# Fitting a nanobody to a lysozyme inhibitor

How can one binder suit a surface that mixes aromatic rings with both kinds of charge? This site on a C-type lysozyme inhibitor domain-containing protein from Enterobacterales has tryptophan, phenylalanine and lysine on its strands, with acidic loops alongside. A binder must cover the rings without stranding the charges.

Target sequence: MKKAIIATLAGFTLAGCSQFSHQTESPTEELHYQCGTLPLTITLDKPAQQVSMVLDGEQLKLKQIESASGTQYSDGHYTFWSKGNQAFVQRGENVIIDDCVQK

Starting nanobody: QVQLQESGGGLVQAGGSLRLSCAKSGRTSGIFVMGWFRQAPGKEREFVAAIYQHIRETNYADSVKGRFTILRDKGMNTAYLQMNSLEPEDTAVYYCAASRTLDIGESGFAFWGQGTQVTVSS

Predicted complex (target, then binder):
Amino acid sequence: MKKAIIATLAGFTLAGCSQFSHQTESPTEELHYQCGTLPLTITLDKPAQQVSMVLDGEQLKLKQIESASGTQYSDGHYTFWSKGNQAFVQRGENVIIDDCVQK
Amino acid sequence: QVQLQESGGGLVQAGGSLRLSCAKSGRTSGIFVMGWFRQAPGKEREFVAAIYQHIRETNYADSVKGRFTILRDKGMNTAYLQMNSLEPEDTAVYYCAASRTLDIGESGFAFWGQGTQVTVSS
Repeated sequence: MKKAIIATLAGFTLAGCSQFSHQTESPTEELHYQCGTLPLTITLDKPAQQVSMVLDGEQLKLKQIESASGTQYSDGHYTFWSKGNQAFVQRGENVIIDDCVQK
Repeated sequence: QVQLQESGGGLVQAGGSLRLSCAKSGRTSGIFVMGWFRQAPGKEREFVAAIYQHIRETNYADSVKGRFTILRDKGMNTAYLQMNSLEPEDTAVYYCAASRTLDIGESGFAFWGQGTQVTVSS
């Protein structure tokens, strides 16, 4: 009786309010860089700690790795480095996209 | 292994200018920061300036801001320190340093040149 009413009201109101309030529609964000004359667009997925980009005709998914300074995302072959609104891209040890500034 | 070679040091009158150069050679593609440090006689080595190799960022010690400018020339694998309005207190051995990380703290610099003397006479 009283226990059922309290449980119903609490479960019904709290669960309902929590489930739909302020859901993020897009977990990803497009970041647009200019790297000298080369435009570069990445898709940042902060919850997944991942960036995606199309490079050399391939879709790359790079996972965040530990970094002492700035932020690094890598798949073991490509690495996207960022610090503030600036970035660069490595393939192996070679920097292949340089001097990127976020627009 | 990265090798660093400084040049451009010398004797200059107070108020004068010098440009130091630091050429890097060896496995340089993984060098992300170049910097300059200096050590006056009887003092600890201190940070002067740093420049990132792959982003447009520089950092300066407060004592040199507005007088010194760090520059890079990617085609020459070289960093420069333009020193203007030199004071006797700028007298020191200047060391070029390089890092494979984005850390500009002294402990982050793994490669060091042999140094070049700058002497500012009053």

Every structure and binding verdict here is computed, not measured. Numbering is sequential along each chain rather than by antibody convention. Each trial edits the parent, the best design so far.

## H54L and I55L

What do two leucines do in CDR2? They are predicted to impair binding and are dropped. The parent's H54 lies against target F88, V95 and D98, hydrogen-bonding to D98 and, backbone to backbone, to D99. Its I55 meets target K83, Q86 and A87. The variant cannot be placed reliably, but losing a ring or reshaping its neighbor could spoil this fit.

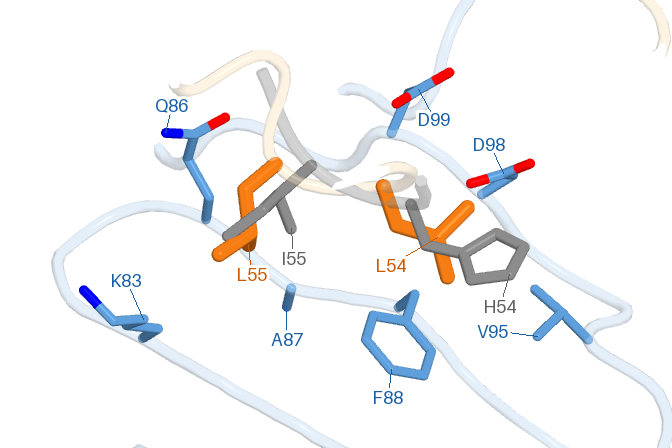
H54L and I55L overlaid on the parent's pose near target K83, F88 and D98, with old side chains gray, new ones orange and target residues blue. Each close-up shows one of several predicted models, with close polar atoms joined by dashes; only those that persist from model to model count as bonds in the text.

## R56K and D103S

How does lysine in CDR2 fare with serine in CDR3? The pair is predicted to bind more weakly, so the parent stays. Binder R56 hydrogen-bonds to target Q86 through backbone, and D103 grazes target S69. Lysine keeps both backbone and charge, so these contacts do not explain the loss, and the new pose is uncertain.

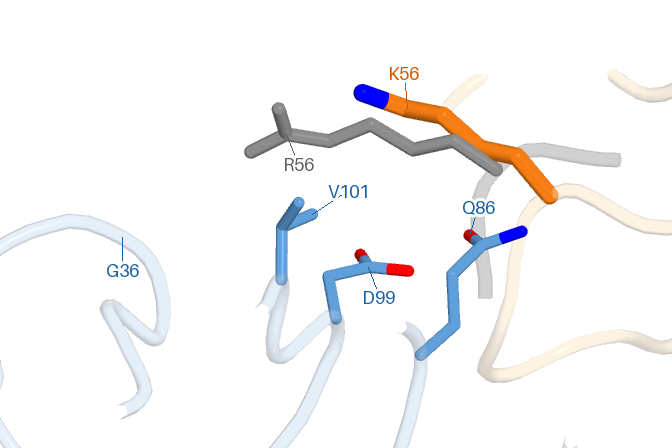
R56K near target Q86 and D99.

## G30L and H54L

What if leucine enters both CDR1 and CDR2? This is a predicted loss and is discarded. Binder G30 only brushes target E93, while leucine at 54 cannot make histidine's side-chain bond to target D98. With no dependable pose, either added bulk or the missing ring could be responsible.

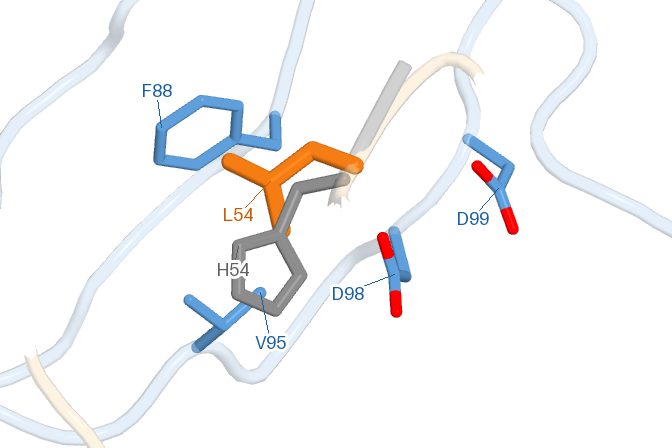
H54L overlaid on the parent's pose near target F88, V95 and D98.

## G30R and R56H

Can an arginine move from CDR2 to CDR1? The exchange is predicted to be harmful and is set aside. Binder R30 might have paired with target E93, but no convincing pose emerges. The cost may lie in giving up glycine's flexibility or in disturbing the backbone that meets target Q86.

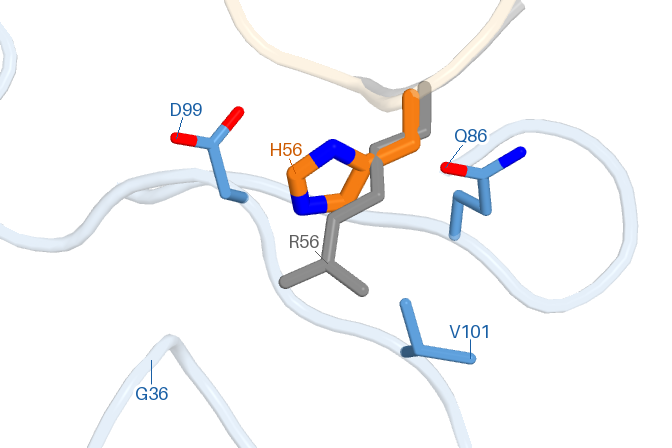
R56H near target Q86 and D99.

## S29I and L102Q

What happens when CDR1 gains a nonpolar side chain and CDR3 loses one? Predicted binding is about the same, and the parent stays. Binder I29 rests against target E93 and N94, which serine only skims. Q102 keeps leucine's contact with target W81 but loses both packing and a backbone hydrogen bond at S69. The effects may cancel.

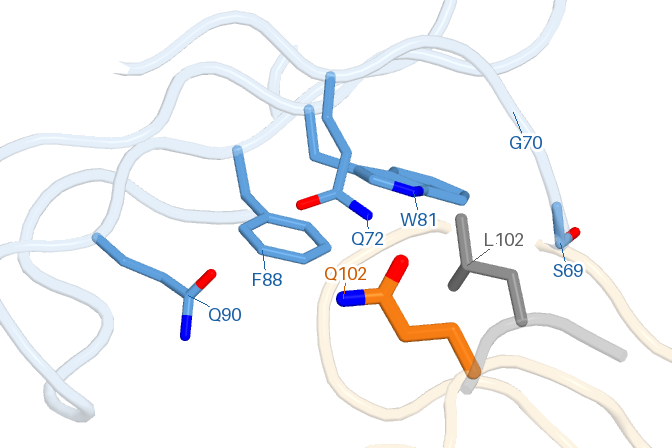
L102Q near target S69 and W81.

## H54Y and R56P

How do tyrosine and proline fare together in CDR2? They are predicted to impair binding and are dropped, with no trustworthy pose. Tyrosine preserves a ring for target F88. Proline lacks an amide hydrogen and restricts the backbone, which could disrupt the binder's bond from position 56 to target Q86.

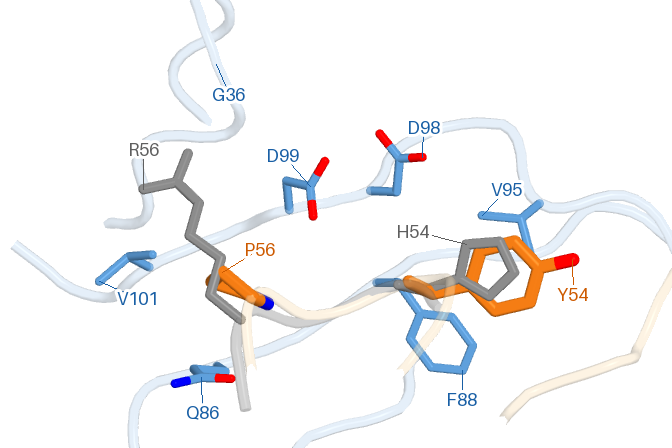
H54Y and R56P near target Q86, F88 and D98.

## S29R and E57K

What does extra positive charge in CDR1 and CDR2 bring? It brings a predicted loss, and the parent stands. Binder S29 is marginal to the interface, but E57 forms a salt bridge with target K83. Although the variant's pose is unresolved, lysine there would plausibly turn attraction into repulsion.

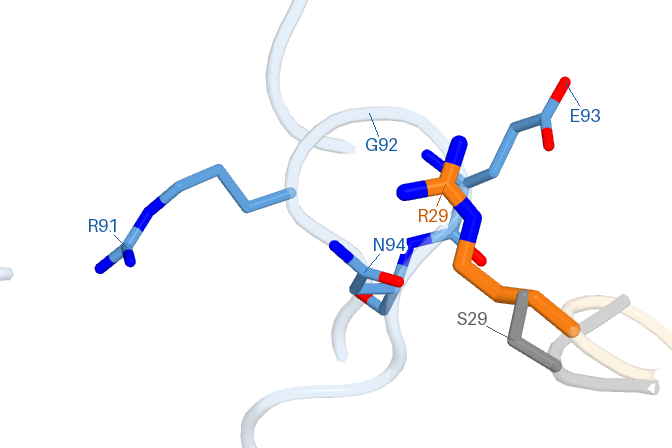
S29R overlaid on the parent's pose near target E93 and N94.

## S29L and H54L

Does leucine at 54 behave differently with leucine at 29? This pair too is predicted to bind more weakly and is discarded. Any new packing near target E93 and N94 is unknown, since the pose is unreliable. Losses with different partners suggest that binder L54 poorly replaces a ring against target F88.

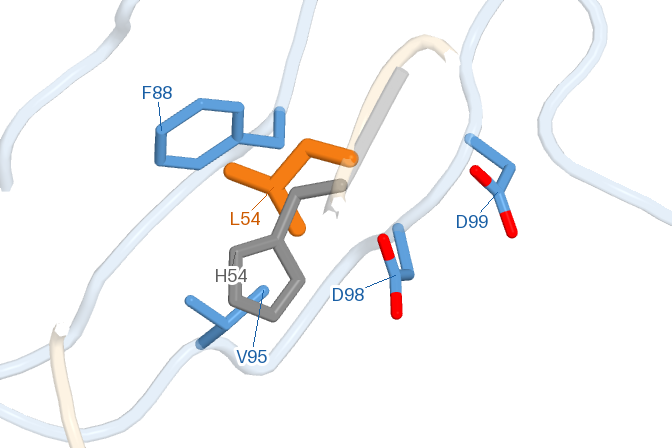
H54L overlaid on the parent's pose near target F88, V95 and D98.

## V33I and H54Y

What if tyrosine in CDR2 comes with isoleucine in CDR1? The pair is predicted to bind far more tightly and becomes the parent. Binder Y54 keeps the contacts with target F88, V95 and D98 and the backbone bond to D99, but gives up the hydrogen bond to D98. Its larger ring may cover this patch better. Position 33 makes no lasting target contact either way, though it could support the loops. The result also points toward proline in the earlier H54Y and R56P loss.

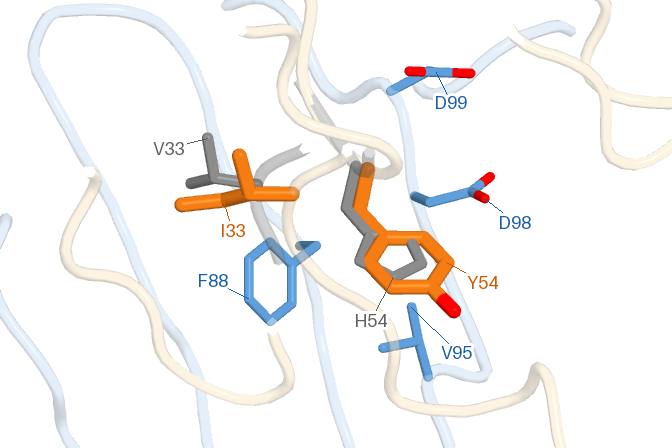
H54Y and V33I, with target F88, V95, D98 and D99.

## S29A and F32L

Does CDR1 tolerate smaller side chains? They are predicted to improve binding and are kept. Binder A29 trades serine's hydrogen bond to target N94, present in this parent, for contact with E93. Position 32 shifts from target F88 and Q90 to W81 and F88, a suitably nonpolar pair for leucine. The loop seems to settle closer, as G30 gains a backbone bond with target E93. Binder Y52 also gains contact with target K83, and I55 with F88.

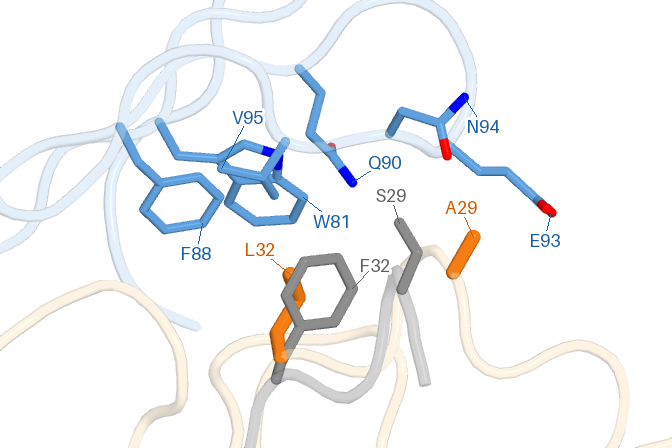
F32L and S29A near target W81, F88, E93 and N94.

## Y52A and G105A

What about alanines in CDR2 and CDR3? They give a predicted gain and carry forward. Binder position 52 loses its contact with target K83, and 105 has no persistent contact before or after. The contacts do not explain the gain, though relieved crowding or a stiffer CDR3 might.

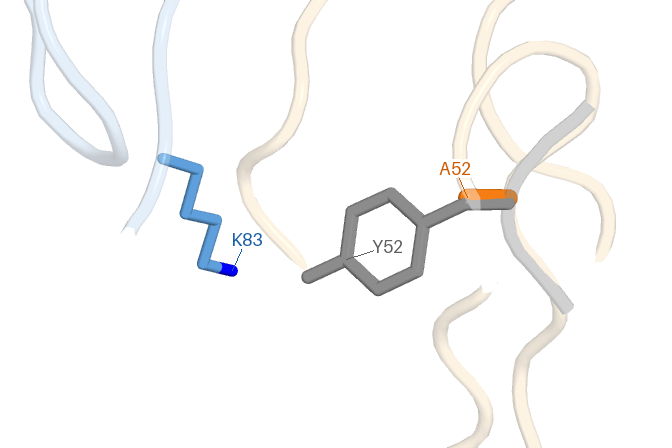
Y52A near target K83.

## Y54K and R100K

How do lysines fare in CDR2 and CDR3? They produce a large predicted loss and are dropped. Binder R100 only grazes target E93, whereas Y54 covers F88, V95 and D98. No reliable pose remains, but a charged, flexible chain seems a poor substitute for that ring, even with acids nearby.

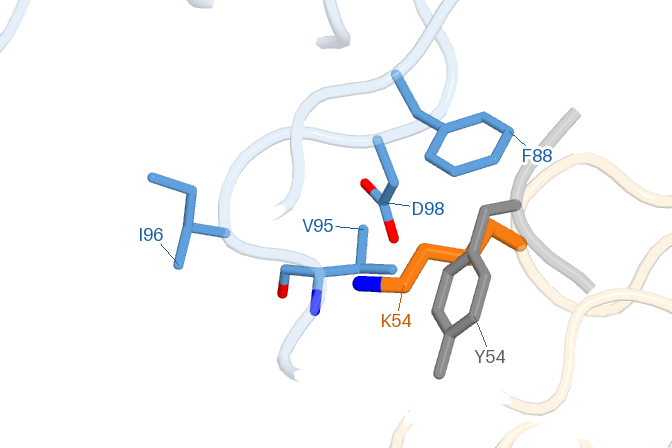
Y54K overlaid on the parent's pose near target F88, V95 and D98.

## A29S and Q53L

What if serine returns to CDR1 while leucine enters CDR2? The pair is predicted to be harmless but no real gain, so the parent stays. Binder S29 regains its hydrogen bond to target N94, while R27 loses its salt bridge with target E93, perhaps an even trade. Position 53 stays out of steady contact.

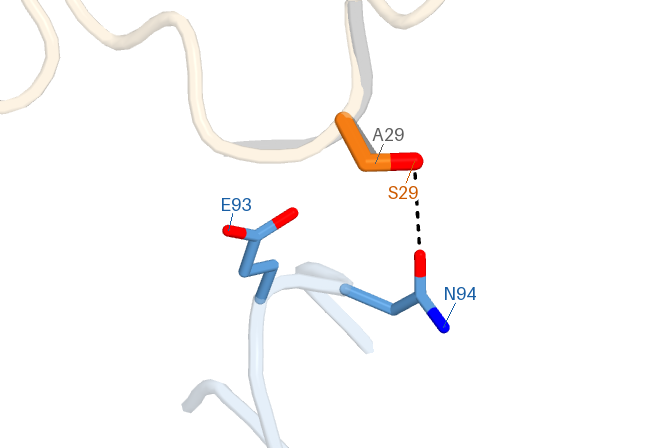
A29S near target E93 and N94.

## R56P and E57D

Can CDR2 take proline beside a shorter acid? The variant is predicted to bind far more weakly and is discarded, its pose uncertain. Proline again may disturb the binder's backbone bond to target Q86. Aspartate keeps the charge of E57 but may fall short of target K83.

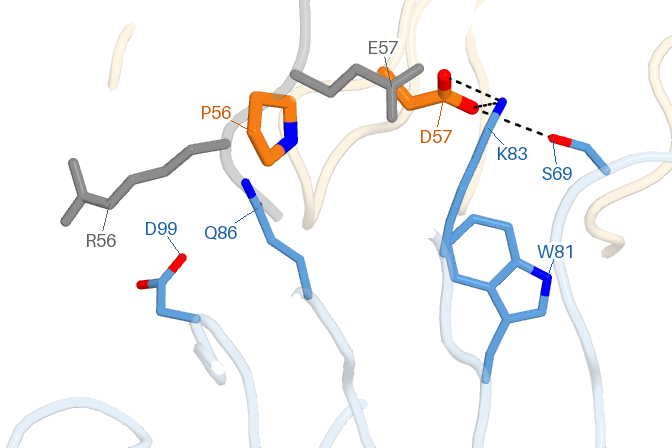
R56P and E57D near target K83, Q86 and D99.

## A29L and Y54H

What if histidine returns to CDR2 with leucine in CDR1? This is predicted to be very harmful, and the parent stays. Binder H54 regains its bond to target D98, L29 meets N94, and framework R72 and K74 form salt bridges with target D99. However, binder G30 loses its backbone bond with target E93, and L102 leaves target S69 and K83. The added polar contacts apparently cannot repay a poorer fit.

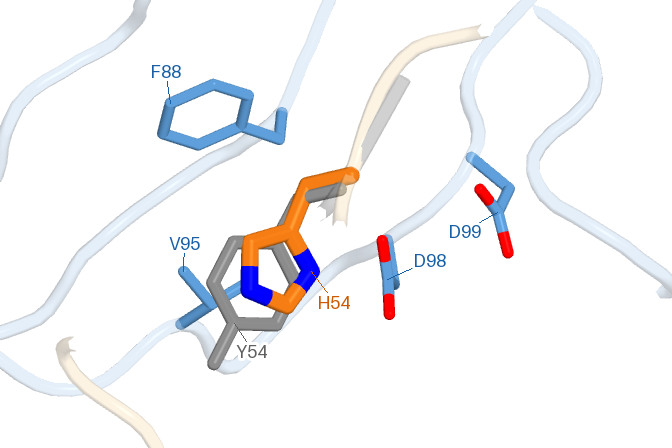
Y54H near target F88, V95, D98 and D99.

## I55L and T101V

Do similarly sized replacements in CDR2 and CDR3 matter? They are predicted to impair binding greatly and are dropped. Binder L55 keeps target Q86, A87 and F88 but loses K83, and V101 loses threonine's faint touch on W81. Binder Y54 also loses its backbone bond to target D99, and L102 its contact with F88. Isoleucine's branching may help seat CDR2, though its effect is not isolated.

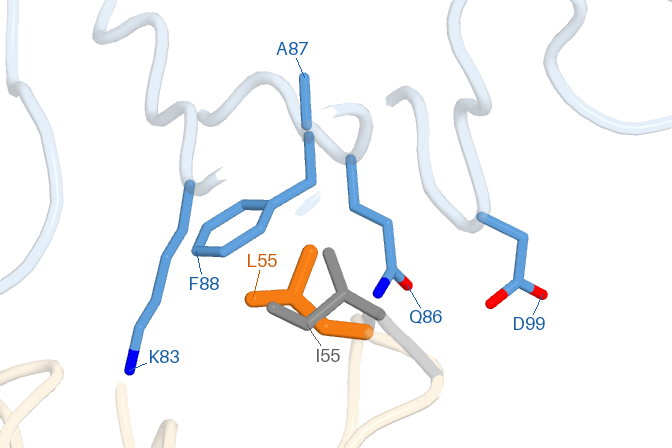
I55L near target K83, Q86, A87 and F88.

## R100K and G108A

What do lysine and alanine do together in CDR3? They are predicted to be helpful and are kept. Binder K100 lies against target E93 and forms a salt bridge where arginine only grazed it, while R27 gives up its own bridge to E93. Position 108 has no steady contact either way. Lysine may suit this acid better, which makes Y54K the likelier cause of the earlier loss with R100K.

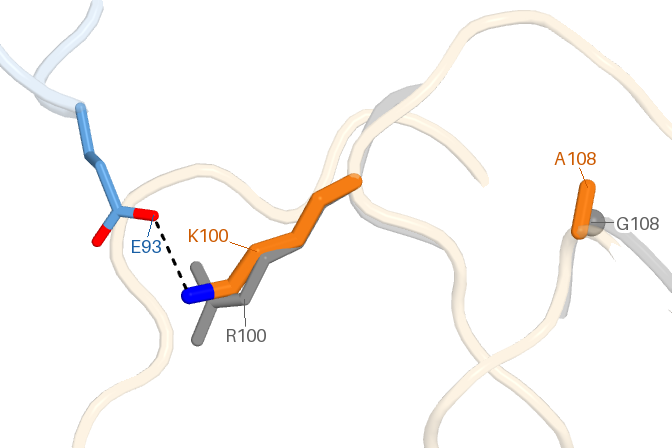
R100K and G108A, with target E93.

## What this target wants

The best design carries S29A, F32L, V33I, Y52A, H54Y, R100K, G105A and G108A, and is predicted to bind far more tightly than the start.

Final nanobody: QVQLQESGGGLVQAGGSLRLSCAKSGRTAGILIMGWFRQAPGKEREFVAAIAQYIRETNYADSVKGRFTILRDKGMNTAYLQMNSLEPEDTAVYYCAASKTLDIAESAFAFWGQGTQVTVSS

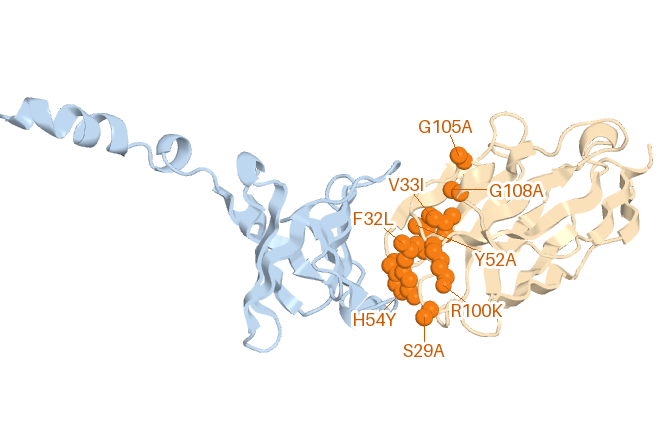
The final complex, with the target pale blue, the binder pale orange and side chains that differ from the start as orange spheres.

Since edits come in pairs, individual preferences are inferences. The predictions favor nonpolar cover for target W81 and F88: tyrosine at binder position 54 and isoleucine at 55 over F88, with leucines at 32 and 102 reaching both rings. Around that core, they favor binder E57 opposite target K83 and K100 opposite E93. A small residue at 29 and glycine at 30 suit the approach to E93, and backbone bonds at binder positions 30, 54, 56 and 102 appear worth preserving. In the final model, binder R56 also pairs with target D99.

The predictions disfavor leucine or lysine at 54, leucine at 55, bulk at 30, replacing R56, and shortening or reversing the acid at 57. Extra polar contacts do not appear to pay when they come with a poorer fit.